Mutating a nanobody against an Acinetobacter Arm DNA-binding domain

The target, an Arm DNA-binding domain-containing protein from Acinetobacter: MAKQSNKLTAKTVKNLEFDENKSNKYSDGGGLYLFTHKNGSKYWRMDYRRPITQKRNTLALGTYPQITLEQARIKRDEVKKM

The starting nanobody, numbered sequentially: QVQLVESGGGLVQPRGSLRLSCAASGFDIIGAIISWYRQAPGKEREMVSTIDLLEDETNYSDSVKGRFTISRDNAKNTVYLHMNSLKPEDTAVYYCNARIGLNGPWGQGTQVTVSS

Predicted complex (target, then binder):
Amino acid sequence: MAKQSNKLTAKTVKNLEFDENKSNKYSDGGGLYLFTHKNGSKYWRMDYRRPITQKRNTLALGTYPQITLEQARIKRDEVKKM
Amino acid sequence: QVQLVESGGGLVQPRGSLRLSCAASGFDIIGAIISWYRQAPGKEREMVSTIDLLEDETNYSDSVKGRFTISRDNAKNTVYLHMNSLKPEDTAVYYCNARIGLNGPWGQGTQVTVSS
Repeated sequence: MAKQSNKLTAKTVKNLEFDENKSNKYSDGGGLYLFTHKNGSKYWRMDYRRPITQKRNTLALGTYPQITLEQARIKRDEVKKM
Repeated sequence: QVQLVESGGGLVQPRGSLRLSCAASGFDIIGAIISWYRQAPGKEREMVSTIDLLEDETNYSDSVKGRFTISRDNAKNTVYLHMNSLKPEDTAVYYCNARIGLNGPWGQGTQVTVSS
């Protein structure tokens, strides 16, 4: 199956909460995910591979809701165009 | 606005210890990945240590492993670099950086001088 993007919805992101029995990482695709933390906050993260170094990098893209799902996707797409 | 401020540098004798602070404002460090870098005169900036505060993962360069420890205080929104067994070759300006997007903030740097 081809890898897909934009898997989350704004409603899902709003309602996601920390669960001690889960990884608390919710993928949107393209390396973007939401991390739900035990402090009640939700953090946007992105995993990507740098083409020159081949080293896997993780970026912090901001905190929900200050950074919305749409804004996080824009940031992901900007990183991928490099 | 997001900002990082380093402090705690100074002059120290060989085999001495020093604690550097990287205080963050404008963002929550818990979601961040924060690194210490250093740059000696005439040399390229090099990574010293990194902490992923969300995953609680730390990394160190080979030159500082066993001597330096990176840590955090979430209540103070601050990351520390505990430097032990200092050597003259550790003399440098030390910077902290946060991986926020592609152009995350850098601090202004704090000078560490290990006298011979």

Every structure and outcome here is a computed prediction, not a laboratory measurement.

Q: The reference is the best design so far, initially the starting nanobody. Is Ala32Val with Arg99Asp a predicted upgrade or downgrade in binding?

A: A predicted downgrade. In CDR1, Val32 meets the target's Ala60 but gives up Ala32's backbone hydrogen bond to target Arg45. In CDR3, Asp99 keeps the backbone bond to Ala60 but lacks arginine's contact with target Leu59. Binder Ile33 also leaves Arg45. Either mutation could be responsible.

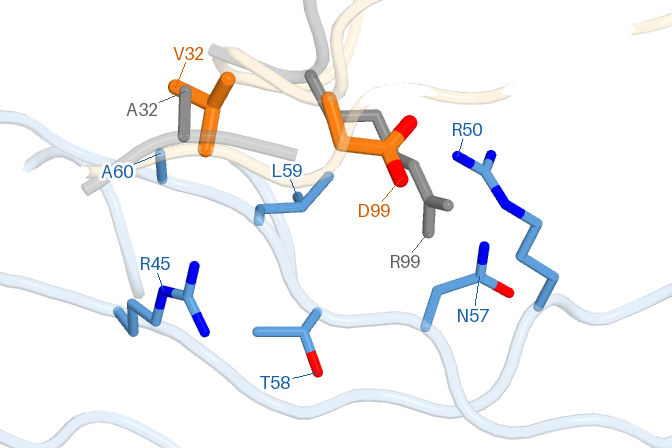
Ala32Val and Arg99Asp near target Arg45, Leu59 and Ala60, with old side chains gray, new ones orange and target residues blue. Only one of the repeated predictions is pictured each time, with dashes for its possible hydrogen bonds; a bond that most other predictions lack is treated as absent in the text.

Q: Does Leu54Tyr cost any predicted binding?

A: Yes, a great deal is predicted to be lost. Leu54, in CDR2, nestles among the target's strand residues Phe35, His37, Tyr43 and Arg45. With tyrosine no reliable complex emerges, perhaps because a rigid ring fits this spot poorly.

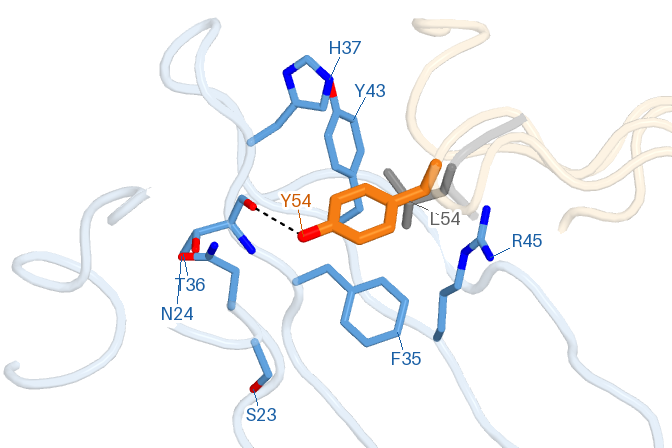
Leu54Tyr beside target Phe35, His37, Tyr43 and Arg45.

Q: Is Asp52His with Glu55Pro expected to bind worse than the reference?

A: Yes, far worse in the prediction, and its placement is uncertain. Asp52 forms a salt bridge with the target's Arg45, while Glu55 forms one with Lys25 and leans on Phe35. The mutations remove both CDR2 charges and constrain the backbone, so the cause is ambiguous.

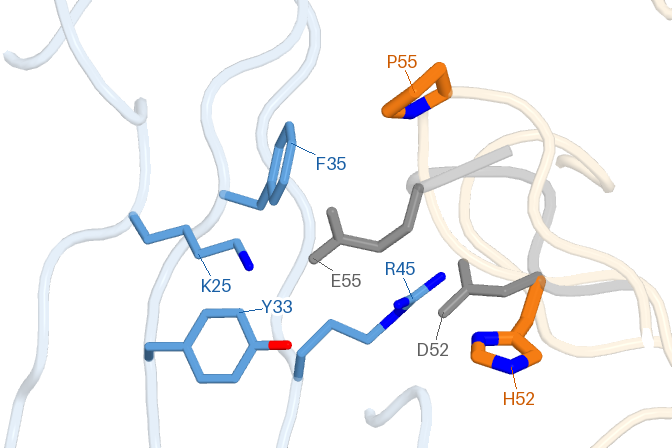
Asp52His and Glu55Pro overlaid on the reference pose, near target Lys25, Phe35 and Arg45.

Q: Does Ile33Tyr with Leu54Tyr gain or lose predicted affinity?

A: It loses predicted affinity heavily. Ile33 normally rests on the target's Arg45 and Thr58, but this design finds no dependable pose. Leu54Tyr does that alone, so we learn little about position 33.

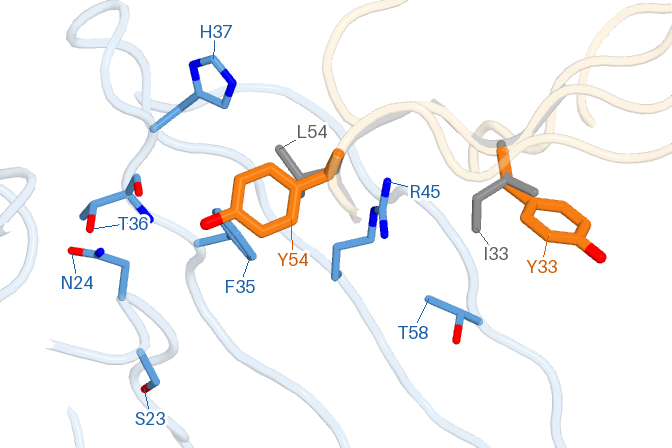
Ile33Tyr and Leu54Tyr overlaid on the reference pose, near target Phe35, Arg45 and Thr58.

Q: Compared with the reference, does Leu54Phe improve predicted binding?

A: No, predicted binding declines sharply, again without a trustworthy pose. Phenylalanine lacks tyrosine's hydroxyl, which suggests that the ring itself is a poor substitute for leucine against the target's Phe35 and Tyr43.

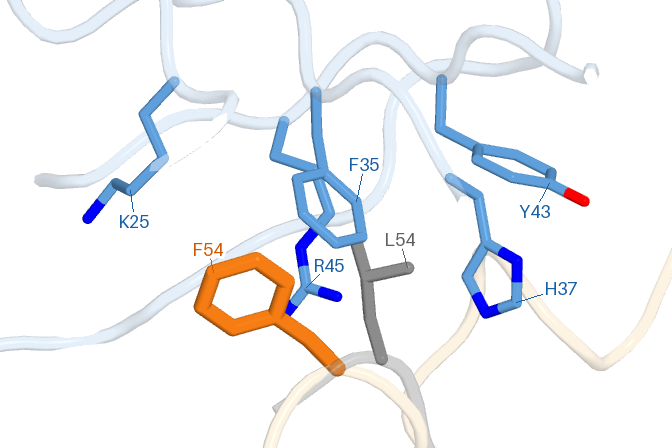
Leu54Phe beside target Phe35, His37, Tyr43 and Arg45.

Q: Is Gly31Phe with Leu102Asp a predicted upgrade or downgrade?

A: A large predicted downgrade, with no convincing complex. Gly31 bonds through its backbone to the target's Arg45, and Leu102 covers target Val79 and Met82. A ring may crowd the first site, and a charge may be unwelcome at the hydrophobic second.

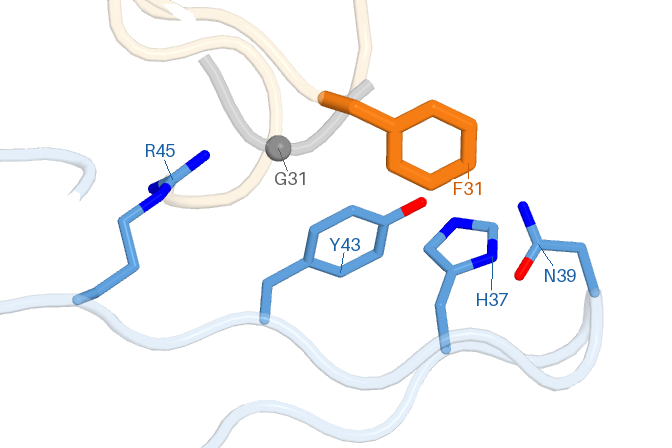
Gly31Phe near target His37, Tyr43 and Arg45.

Q: Does Asp28Asn with Ala32Arg cost any predicted binding?

A: Yes, the predicted loss is severe, and the pose is unresolved. In the reference, Asp28 hydrogen-bonds to the target's Tyr43, and Ala32's backbone to Arg45. Arginine at 32 could repel Arg45, though the loss of Asp28's charge may matter too.

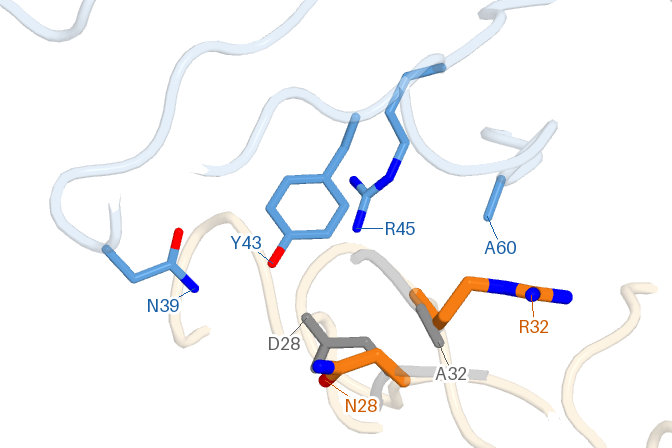
Asp28Asn and Ala32Arg overlaid on the reference pose, near target Tyr43, Arg45 and Ala60.

Q: Is Gly31Pro with Glu55Met expected to bind worse than the reference?

A: No, it is predicted to bind better and becomes the reference. Pro31 keeps the backbone bond to the target's Arg45 and adds packing against Tyr43; its ring may also steady CDR1. Met55 stays on target Phe35 without the Lys25 salt bridge, which thus appears dispensable. Binder Arg99 trades contact with target Leu59 for a hydrogen bond to Asn57. The credit cannot be divided here.

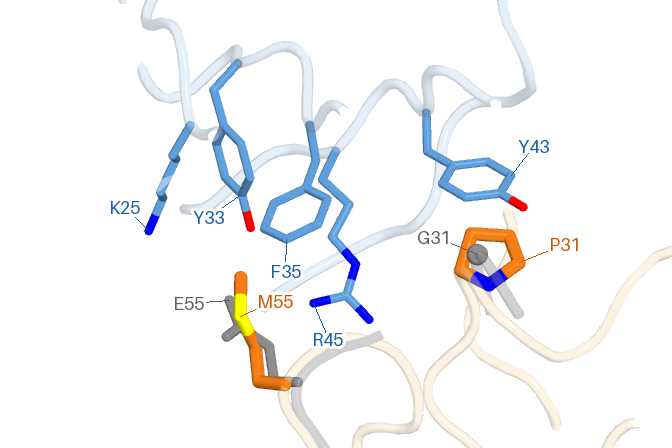
Gly31Pro and Glu55Met near target Lys25, Phe35, Tyr43 and Arg45.

Q: Does Gly101Tyr with Gly104Ser gain or lose predicted affinity?

A: It gains predicted affinity, and both mutations carry forward. Tyr101 preserves glycine's backbone bond to the target's Ala60, lies against Leu61 and the helix residues Lys75 and Val79, and hydrogen-bonds to Glu78. Ser104 only grazes target Leu59, where glycine had no steady contact, so tyrosine is the likelier contributor. Binder Pro31 now reaches Ala60, while Ile33 leaves target Arg45 and Leu102 leaves Val79 and Met82.

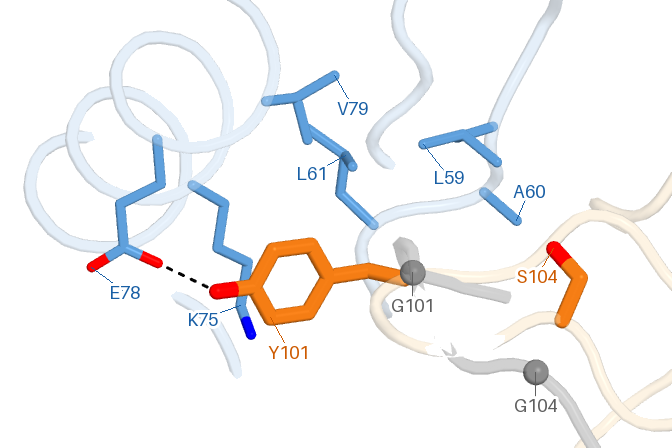
Gly101Tyr and Gly104Ser near target Leu59, Leu61, Lys75, Glu78 and Val79.

Q: Compared with the reference, does Ile30Thr with Leu54Ile improve predicted binding?

A: No, predicted binding falls steeply. Thr30 keeps the target's Tyr43 but loses His37. Ile54 retains leucine's partners and adds His37, and binder Tyr101 now packs against target Glu78. The contacts hardly explain so large a drop; polarity at 30 or altered branching at 54 might.

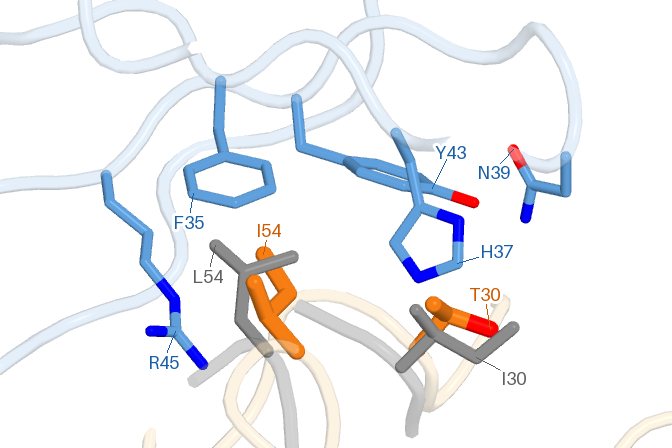
Ile30Thr and Leu54Ile near target Phe35, His37, Tyr43 and Arg45.

Q: Is Ile100Phe a predicted upgrade or downgrade?

A: A predicted downgrade. Ile100, in CDR3, merely brushes the target's Leu59 and Ala60, whereas phenylalanine presses on Ala60. That added contact does not account for the decline.

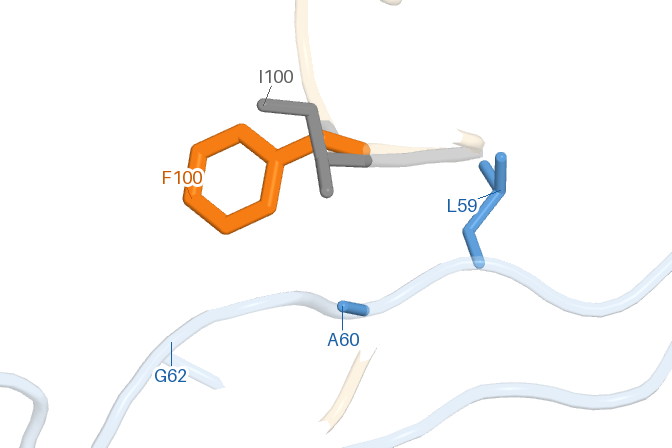
Ile100Phe beside target Leu59, Ala60 and Gly62.

Q: Does Ser104His cost any predicted binding?

A: No, predicted binding holds about level, and the reference keeps serine. Histidine skims the target's Asn57 as well as Leu59, but such glancing contacts probably contribute little.

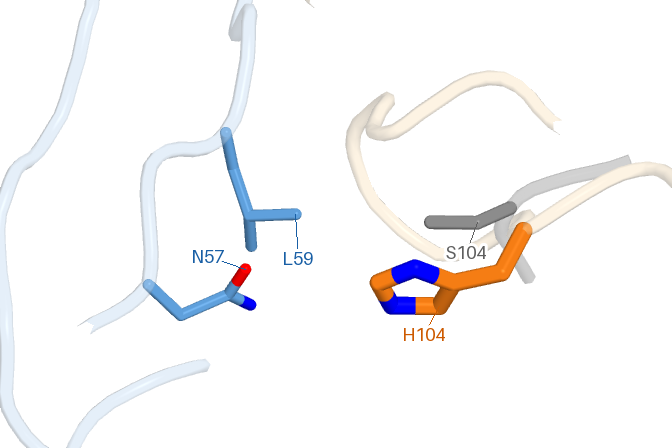
Ser104His beside target Asn57 and Leu59.

Q: Is Ile33Pro with Ser104Phe expected to bind worse than the reference?

A: Yes, worse in the prediction. Pro33 still meets the target's Thr58, Phe104 settles on Leu59, and binder Met55 picks up target Tyr33. However, binder Arg99 now lies near the target's Arg50. Repulsion between them, or backbone strain from proline, could outweigh the extra packing.

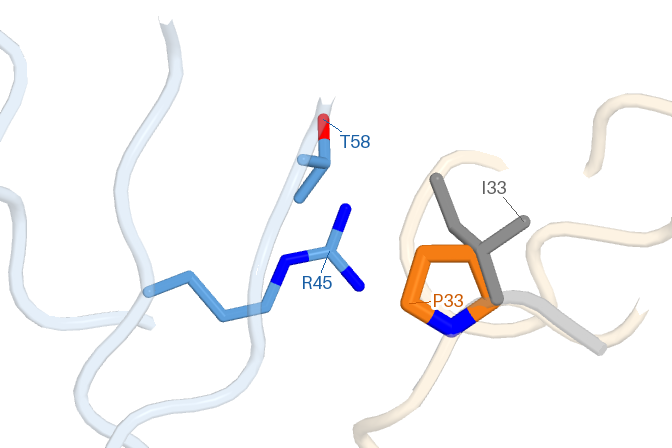
Ile33Pro beside target Arg45 and Thr58.

Q: Does Tyr101Ile gain or lose predicted affinity?

A: It loses predicted affinity. Isoleucine keeps the backbone bond to the target's Ala60 and the packing with Leu61 and Val79, but reaches neither Lys75 nor Glu78. Tyrosine's long ring and hydroxyl therefore seem to offer more than hydrophobicity alone.

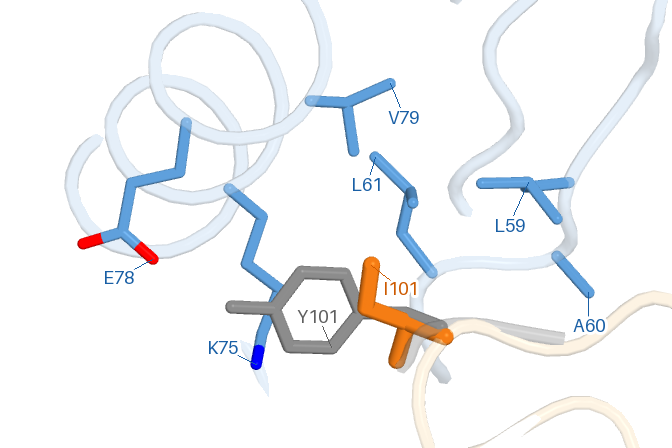
Tyr101Ile near target Leu61, Lys75, Glu78 and Val79.

Q: Compared with the reference, does Asp52Trp with Ile100Val improve predicted binding?

A: No, predicted binding drops drastically, and no credible pose remains. Ile100 only brushes the target, while tryptophan puts a bulky ring in place of Asp52's salt bridge to target Arg45. Position 52 is the stronger suspect, though it is not changed alone.

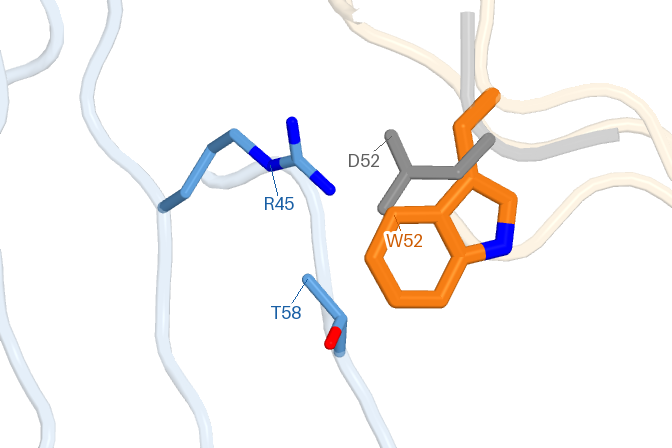
Asp52Trp beside target Arg45 and Thr58.

Q: Is Pro31Gly with Ile33Leu a predicted upgrade or downgrade?

A: A predicted downgrade. Gly31 retains the backbone bond to the target's Arg45 but loses proline's packing with Tyr43 and Ala60. Leu33 keeps target Thr58 and adds Arg45, which apparently does not compensate.

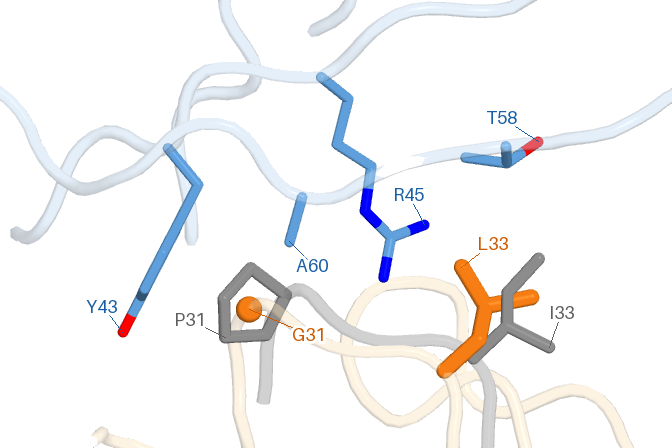
Pro31Gly and Ile33Leu near target Tyr43, Arg45, Thr58 and Ala60.

Q: Does Pro31Thr cost any predicted binding?

A: Yes, the predicted cost is large. Threonine keeps the target's Tyr43 and the backbone bond to Arg45, but misses Ala60. Binder Ile30 also slips off target His37, while Met55 gains Lys25. This single mutation suggests that proline's compact ring both fills the site and positions its neighbor.

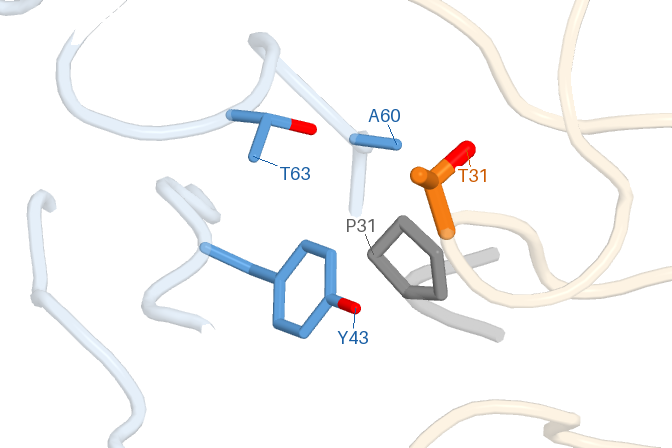
Pro31Thr beside target Tyr43, Ala60 and Thr63.

Q: Is Leu54Phe, made in the current reference, expected to bind worse?

A: Yes, it is predicted to be worse, though this time a pose survives. The ring keeps the target's Phe35 and Tyr43 and reaches Thr36 and His37, but abandons Arg45. Binder Met55 also loses Phe35. The improved interface seems to tolerate the ring better while still preferring leucine.

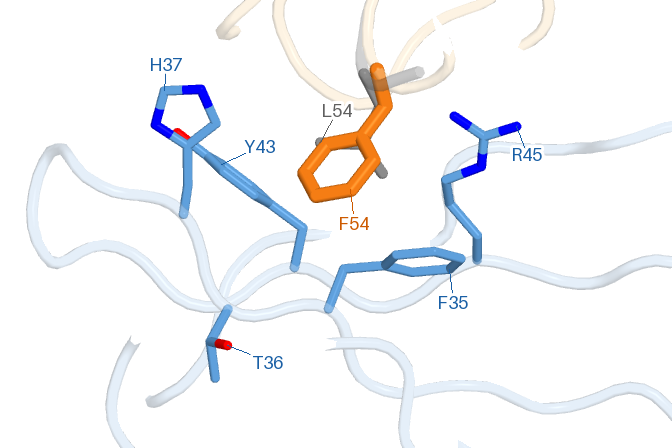
Leu54Phe beside target Phe35, Thr36, His37, Tyr43 and Arg45.

Q: Does Ala32Val alone gain or lose predicted affinity?

A: It gains predicted affinity and becomes the reference. Val32 lacks alanine's backbone bond to the target's Arg45 and just grazes Ala60, while binder Leu102 regains target Met82. These shifts do not clearly explain the gain. The earlier decline when it accompanied Arg99Asp may reflect that partner or the different background.

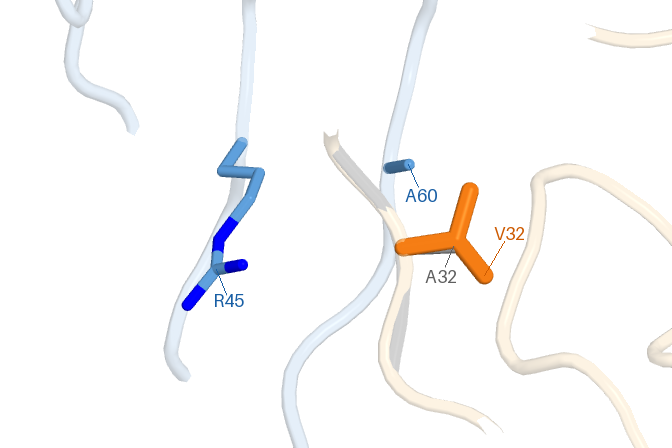
Ala32Val beside target Arg45 and Ala60.

This last design is the best overall. It carries Gly31Pro, Ala32Val, Glu55Met, Gly101Tyr and Gly104Ser, has a confidently modelled interface, and is predicted to bind far better than the starting nanobody.

Its sequence: QVQLVESGGGLVQPRGSLRLSCAASGFDIIPVIISWYRQAPGKEREMVSTIDLLMDETNYSDSVKGRFTISRDNAKNTVYLHMNSLKPEDTAVYYCNARIYLNSPWGQGTQVTVSS

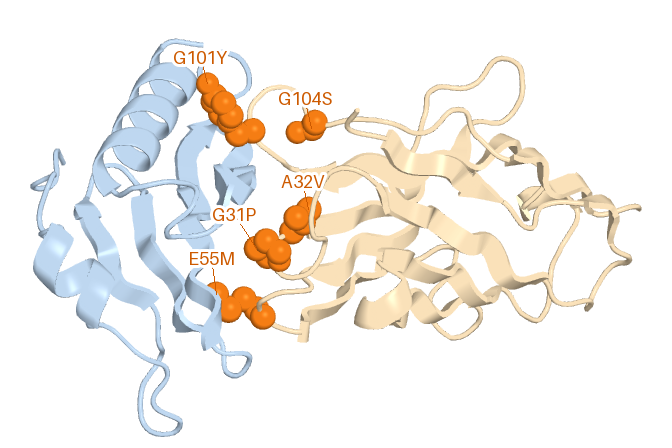
The final complex, with the target pale blue, the binder pale orange and side chains that differ from the start as orange spheres.

Against the target's Phe35, His37, Tyr43 and Arg45, the predictions favor compact nonpolar side chains: Ile30, Pro31, Leu54 and Met55, with Val32 and Ile33 nearby. Target Arg45 pairs with a negative charge at binder position 52 and the backbone of Pro31. In CDR3, the favored arrangement bonds the backbones of 99 and 101 to target Ala60, with Arg99 reaching Asn57. Tyrosine at 101 spans target Leu61 and the helix, hydrogen-bonding to Glu78, while Leu102 covers Met82. Position 104 accepts serine or histidine about equally.

The predictions argue against aromatic rings at binder positions 54 and 100, threonine at 31 and isoleucine at 101. Replacing Asp52, or putting a charge at 32 or 102, also looks risky, although those mutations are seen only in pairs.